# Nanobody substitutions against a Micromonosporaceae STAS domain

The target was a STAS domain-containing protein from Micromonosporaceae, possibly a single domain of it. The site was a largely helical surface with both hydrophobic and polar side chains.

Target sequence: MSAVQVEVTGELDLATAPALLEQVRTTLAGRPDAIVLDLTGVTFCDSSGINALVDAHTLAGAGGTTLRVTNPQRITRRALEITGVLPLLTGA

Starting nanobody: EVQLVESGGGLVQAGGSLRLSCVASGITIDDRLLAWYRQPPGNERDWVATIVRKLTLYADSVKGRFTVSRDNAKNTLYLQMNSLEPEDTATYYCWDANAKIWGQGTLVTVSS

Predicted structure:
């Protein structure tokens, strides 16, 4: 079982979503069993950021890779909680 | 200006069904993160369901009974509520994550 940890830093928004998805796509080329996005360094997440995380989760799952997130900080955690997306992304 | 207007609430007996509508104006709902919440009498607002992209997510308490959907042509978000229970009694609100706007709410009362 292989898992790849990917550090995500800065803002998750409309401007940064393509870079996140490209990073995930590049990681998927290695055909890992799992990707873990470490959100410790994420300082902002709006609805476009949440969309990007959902897109990443869908993309990974289509190829059989489990994508999860860890360490969402206060603002990001709340955005994911109030939208119901957090359980999807944490595997709960 | 962005507005969300809920409708479809009312009194229904346990086991019954209702469909709630949330009509949006000032935005198009296509590809937006939209959600339903409910506020039971004397309690805080609880998350019910979310639609984001083509994905639908549900609180455990409503999973299998409620269905969220959207009709882009009518710019309307729906919540189909089946097998209603008295515990589903609440004011139901739609919410748009992009604009961070709530509707005014529609009251659903489920009698035993």

All structures and outcomes here came from computation, not from binding measurements. Residues are numbered sequentially along each chain, without an antibody numbering scheme.

In the starting model, the binder's CDR2 lay against target Asn51, Val54, Asp55 and Val85, while its framework hydrogen-bonded to the backbone of target Ile82. CDR1 and CDR3 met target Ser47, Ile50, Ile82 and Thr83. Each step altered the best design so far and was compared with it.

## 1. R53K/W95V

R53K/W95V was predicted to be severely damaging. Binder Arg53 in CDR2 had packed against target Asn51 and formed a salt bridge with Asp55, while Trp95 in CDR3 had covered target Ile82 and Thr83. The variant gave no reliable pose. Lysine keeps the charge without arginine's broad guanidinium group, and valine is much smaller than tryptophan, so either could have been responsible.

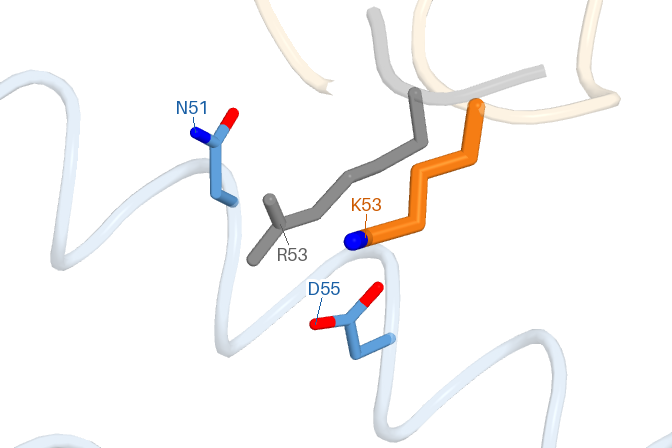
R53K beside target Asn51 and Asp55, with the old side chain gray, the new one orange and target residues blue. Here and below, any dashes link polar atoms that lie close in one sampled model; the text counts only contacts that most of the models share.

## 2. L57F/A97L

This pair was predicted to destabilize the complex greatly. The binder's Leu57 in CDR2 had rested on target Val85, and its Ala97 in CDR3 had grazed target Ser47. Both replacements added bulk and may have crowded the interface, but the binding mode became uncertain and their effects could not be separated.

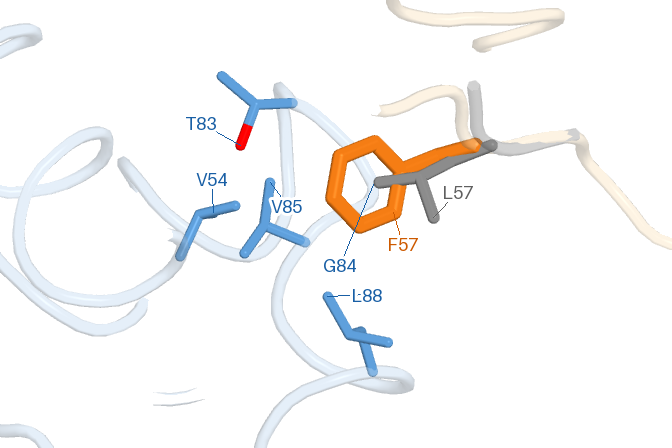
L57F laid onto the earlier pose, with target Val54, Thr83, Gly84, Val85 and Leu88.

## 3. R53I/L57D

The prediction for R53I/L57D was also heavily damaging, with no dependable pose. Isoleucine could not form the salt bridge to target Asp55, and aspartate put a charge where leucine had met the hydrophobic target Val85. Either mismatch might have sufficed.

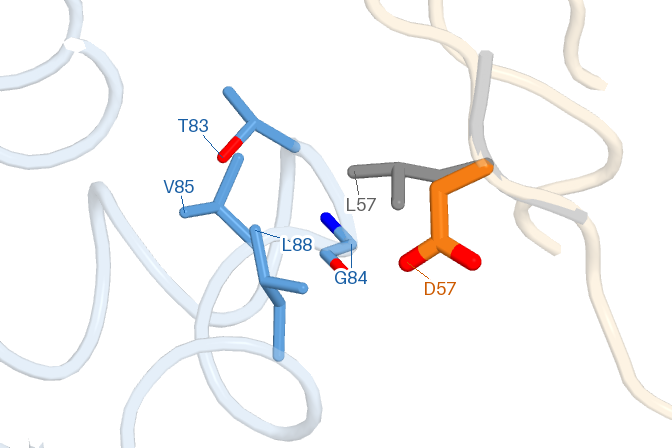
L57D superimposed on the earlier pose, near target Thr83, Gly84, Val85 and Leu88.

## 4. R53Y

On its own, R53Y was predicted to be strongly destabilizing. The variant could not be placed with confidence. Tyrosine can donate a hydrogen bond, but its rigid, neutral ring was probably a poor substitute for a flexible cation lying along target Asn51 and pairing with Asp55.

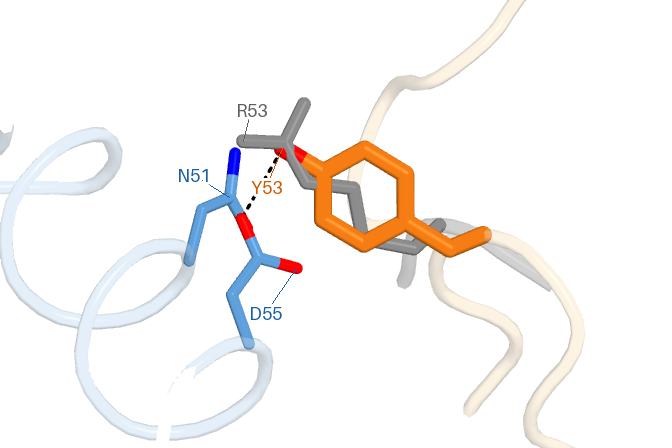
R53Y with target Asn51 and Asp55.

## 5. D31I

D31I in CDR1 was predicted to be damaging, though less so than the preceding changes. Binder Asp31 had only brushed target Asn51, yet the hydrophobic replacement left the pose uncertain. So slight a contact did not explain the result.

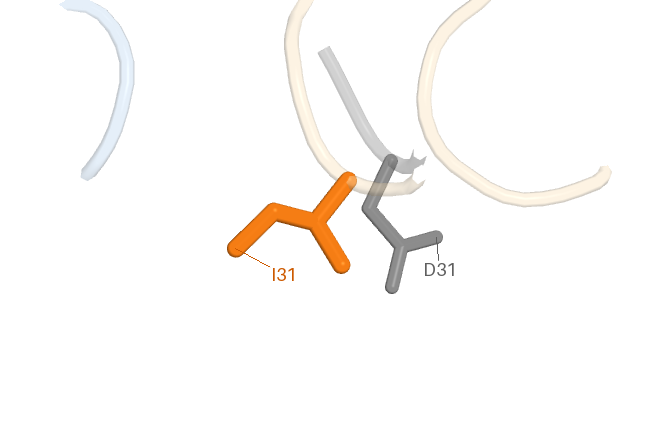
D31I, with no target residue close enough to be drawn.

## 6. L57H

A large predicted destabilization followed L57H. Binder Leu57 had packed against target Val85, and the histidine variant had no trustworthy pose. A flat, polar ring probably suited this nonpolar contact less well than a branched aliphatic chain.

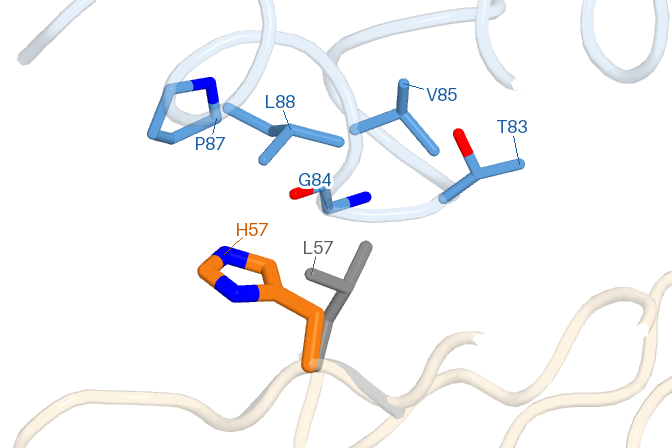
L57H laid onto the earlier pose, with target Thr83, Gly84, Val85, Pro87 and Leu88.

## 7. L55W

L55W in CDR2 was predicted to stabilize the complex greatly and became the best design so far. Binder Leu55 had scarcely reached target Val54 and Leu88. Tryptophan packed against both and against target His57, and hydrogen-bonded to target Thr58. Its large ring, which carries a hydrogen-bond donor, apparently filled an underused, partly polar patch. The gain came despite binder Trp95 losing its packing on target Ile82.

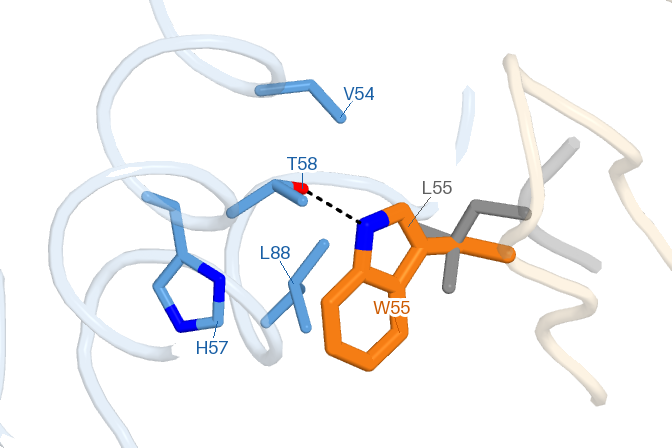
L55W among target Val54, His57, Thr58 and Leu88.

## 8. V52T

Made in the Trp55 design, V52T was predicted to be very damaging. Binder Val52 in CDR2 had packed against target Val54, whereas the variant had no reliable placement. Threonine has nearly the same shape, so putting a hydroxyl into a hydrophobic contact was the likely cost.

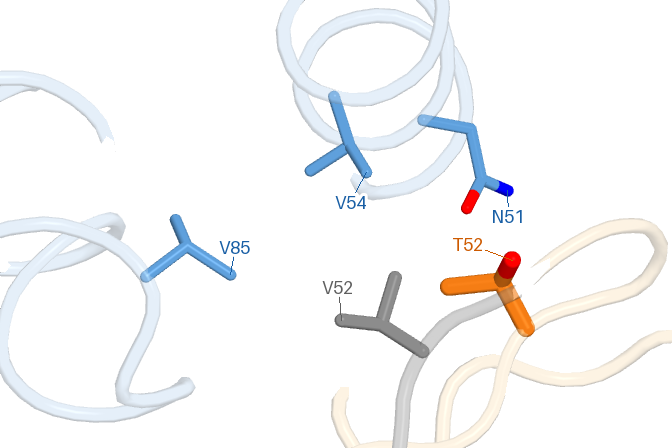
V52T with target Asn51, Val54 and Val85.

## 9. D30S/W55L

Together, D30S/W55L was predicted to destabilize the complex sharply. Neither aspartate nor serine at CDR1 position 30 made a lasting target contact. Restoring binder Leu55 gave up the contacts with target His57 and Thr58 and left only glancing ones with Val54 and Leu88. Given step 7, the reversion was the probable cause, although D30S was not tested alone.

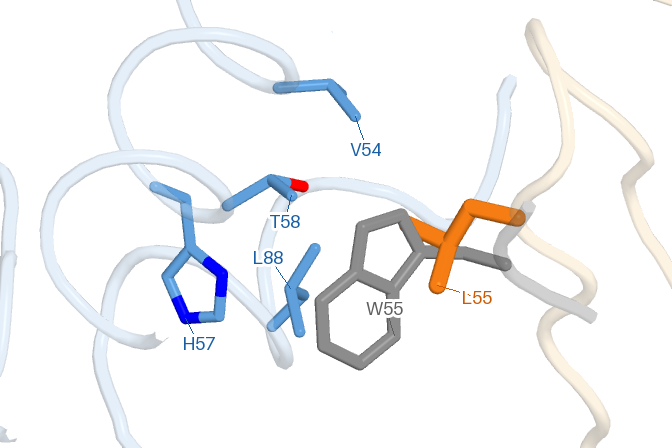
W55L beside target Val54, His57, Thr58 and Leu88.

## 10. R53I

Tested singly, R53I was predicted to be highly damaging and yielded no convincing pose. Isoleucine offered a nonpolar surface to target Asn51 but nothing to balance Asp55. The extra contacts from binder Trp55 evidently could not compensate.

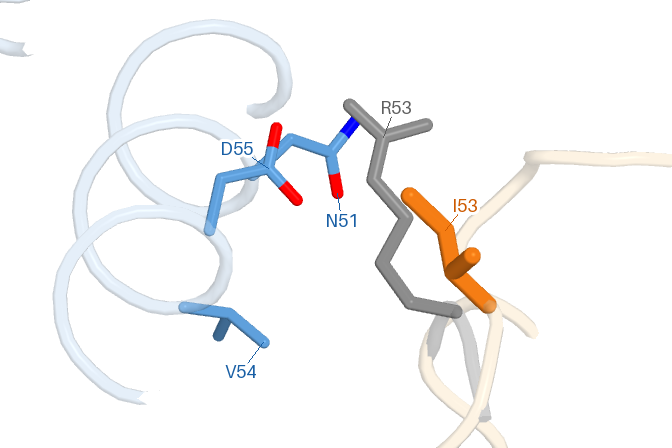
R53I overlaid on the earlier pose, with target Asn51, Val54 and Asp55.

## 11. L33Y

For L33Y in CDR1, the prediction was severe destabilization. Binder Leu33 had sat against target Ile50 and Thr83, and with tyrosine the pose became unreliable. The longer ring and its hydroxyl may not have fitted the space between those residues.

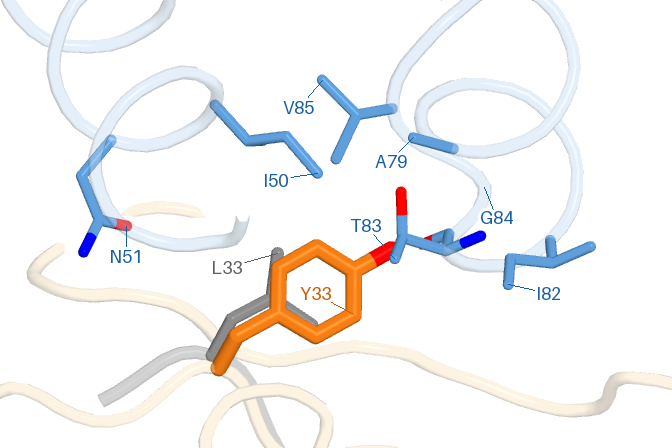
L33Y laid onto the earlier pose, with nearby target residues including Ile50, Ile82, Thr83 and Val85.

## 12. V52Y/K54R

The CDR2 pair V52Y/K54R was predicted to be very damaging. Binder Val52 had packed on target Val54, while binder Lys54 had only skimmed target Thr58. No credible pose emerged. Tyrosine's size and polarity seemed the likelier problem, since arginine preserved lysine's charge, but neither substitution was isolated.

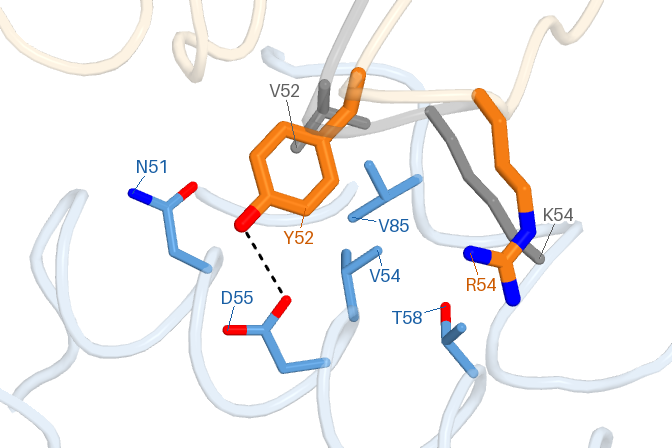
V52Y/K54R with target Asn51, Val54, Asp55, Thr58 and Val85.

## 13. L57S

L57S was predicted to destabilize the complex substantially, and the variant could not be confidently positioned. Small, polar serine probably could not cover target Val85 as leucine had. Together with the histidine result, this suggested a need for hydrophobic packing at binder position 57.

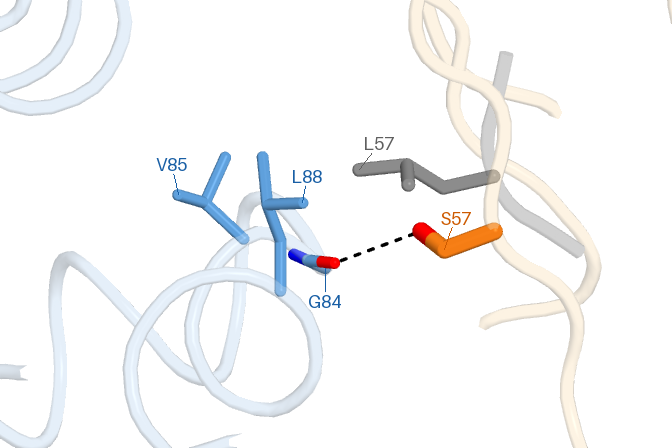
L57S near target Gly84, Val85 and Leu88.

## 14. R53Q

With R53Q, the predicted effect was again strongly damaging. Here the contacts were well defined: glutamine packed on target Asn51 and hydrogen-bonded to its backbone, its side chain and target Asp55. The salt bridge was gone, however, which suggested that neutral hydrogen bonds could not replace the charge pairing.

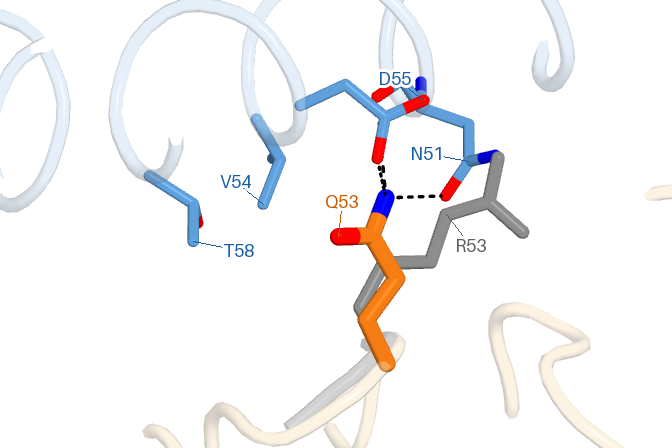
R53Q with target Asn51, Val54, Asp55 and Thr58.

## 15. R53L

R53L was predicted to be greatly destabilizing and left the binding mode unresolved. Like isoleucine, leucine had no polar group for target Asn51 or Asp55. Every single substitution of binder Arg53 had removed its charge and fared badly, consistent with an important salt bridge.

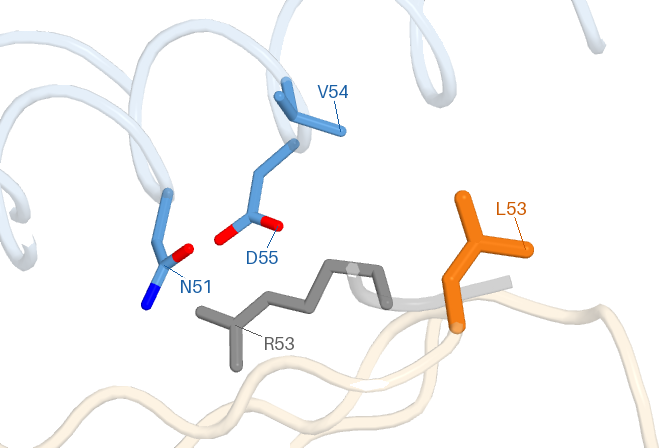
R53L beside target Asn51, Val54 and Asp55.

## 16. A97G/A99S

The CDR3 pair A97G/A99S was predicted to be advantageous and was carried forward with Trp55. Binder Gly97 grazed target Ser47 just as alanine had, and position 99 made no persistent target contact before or after. Elsewhere, the binder's framework Trp47 gained a hydrogen bond to the backbone of target Thr83. A subtle shift in how the binder sat was possible, but the local contacts did not explain the gain, and neither substitution could be credited alone.

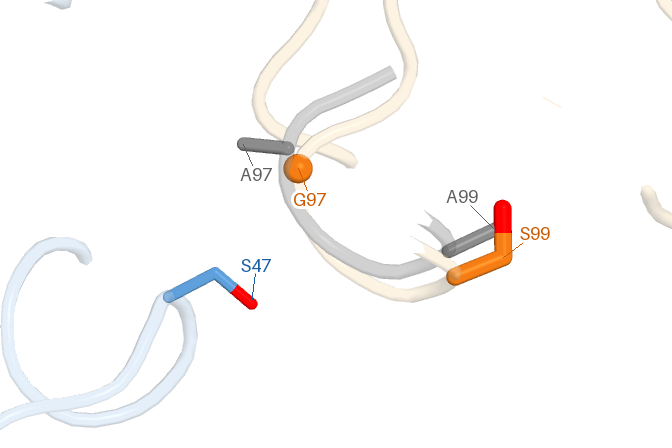
A97G/A99S with target Ser47.

## 17. L57G/G97D

Severe destabilization was predicted for L57G/G97D. Glycine at binder position 57 lost the contact with target Val85, while Asp97 packed against target Ser47. Binder Asp31 and Val52 gained contacts with target Asn51, and Arg53 added packing on target Asp55. However, binder Trp55 lost its hold on target Val54, His57 and Thr58. The binder seemed to have shifted at that residue's expense, through either or both substitutions.

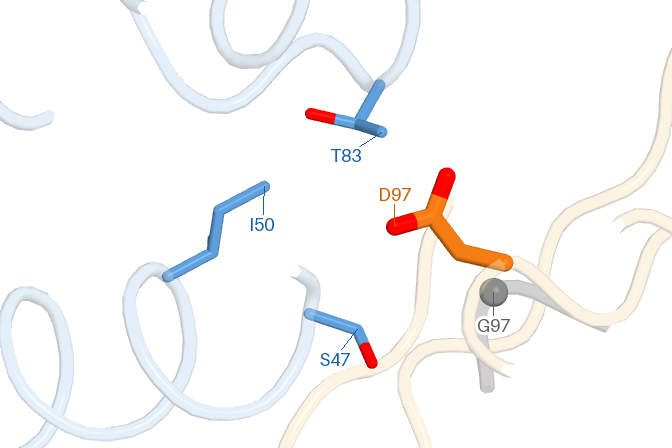
G97D with target Ser47, Ile50 and Thr83.

## 18. V52T

Repeated in the design carrying Gly97 and Ser99, V52T was once more predicted to be highly damaging, without a dependable pose. The same result in two backgrounds supported the inference that target Val54 needed a nonpolar partner here.

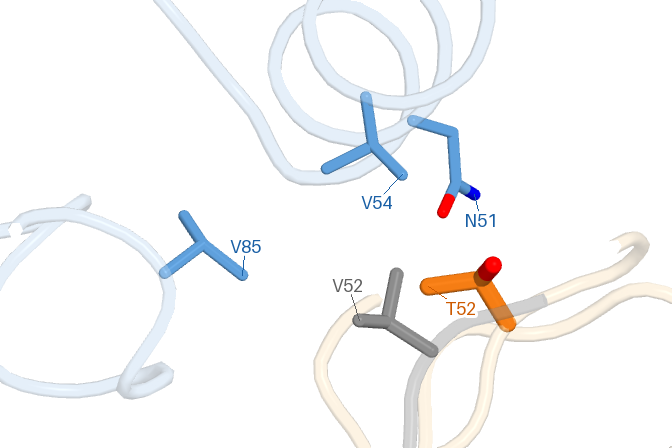
V52T near target Asn51, Val54 and Val85.

## 19. L33I

L33I was predicted to stabilize the complex and was kept. Isoleucine retained leucine's packing on target Ile50 and Thr83 and added Ser47. Binder Thr50 gained packing on target Thr83, and Trp95 regained target Ile82. In exchange, binder Trp47 lost its packing and hydrogen bond with Thr83, and Trp55 its packing on target Val54. Unlike tyrosine, isoleucine changed the branching without adding bulk or polarity, which apparently gave a better fit.

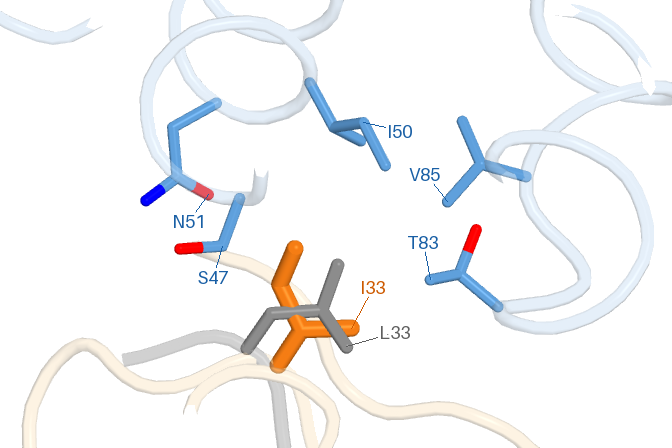
L33I with target Ser47, Ile50, Asn51, Thr83 and Val85.

## The resulting design and what the target favored

The best design overall carried L33I/L55W/A97G/A99S. It had a confidently modelled interface and was predicted to be far more advantageous than the starting nanobody.

Final nanobody: EVQLVESGGGLVQAGGSLRLSCVASGITIDDRILAWYRQPPGNERDWVATIVRKWTLYADSVKGRFTVSRDNAKNTLYLQMNSLEPEDTATYYCWDGNSKIWGQGTLVTVSS

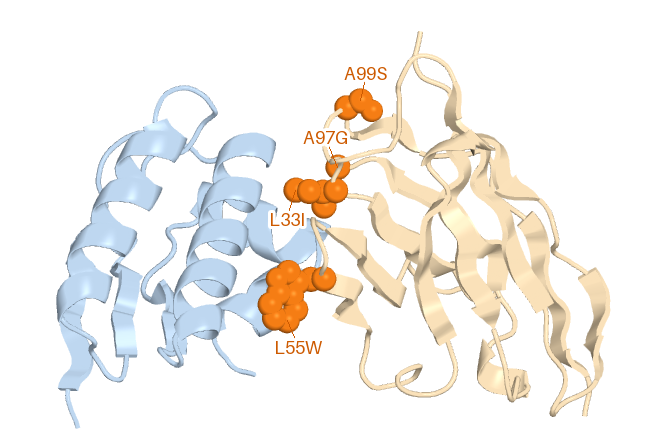
The final complex, with the target pale blue, the binder pale orange and side chains that differ from the start as orange spheres.

The predictions favored a CDR2 with arginine at 53 to pair with target Asp55, and tryptophan at 55 to pack on target His57 and Leu88 and hydrogen-bond to Thr58. They also favored aliphatic side chains of modest size: Val52 against target Val54, Leu57 against target Val85 and Leu88, and Ile33 against target Ser47, Ile50 and Thr83. Binder Gly97 and Ser99 helped as a pair, for unclear reasons.

Binder Tyr37 and Thr50 hydrogen-bonded to the target backbone at Ile82 and Thr83, respectively. Binder Trp47 covered target Gly84, Trp95 packed on target Ile82 and Thr83, and Asn98 hydrogen-bonded to target Ser47. None of these binder residues was varied alone, so their importance remained untested.

The predictions argued against neutral residues at binder position 53, polar ones at 52 or 57, tyrosine at 33, isoleucine at 31 and a return to leucine at 55.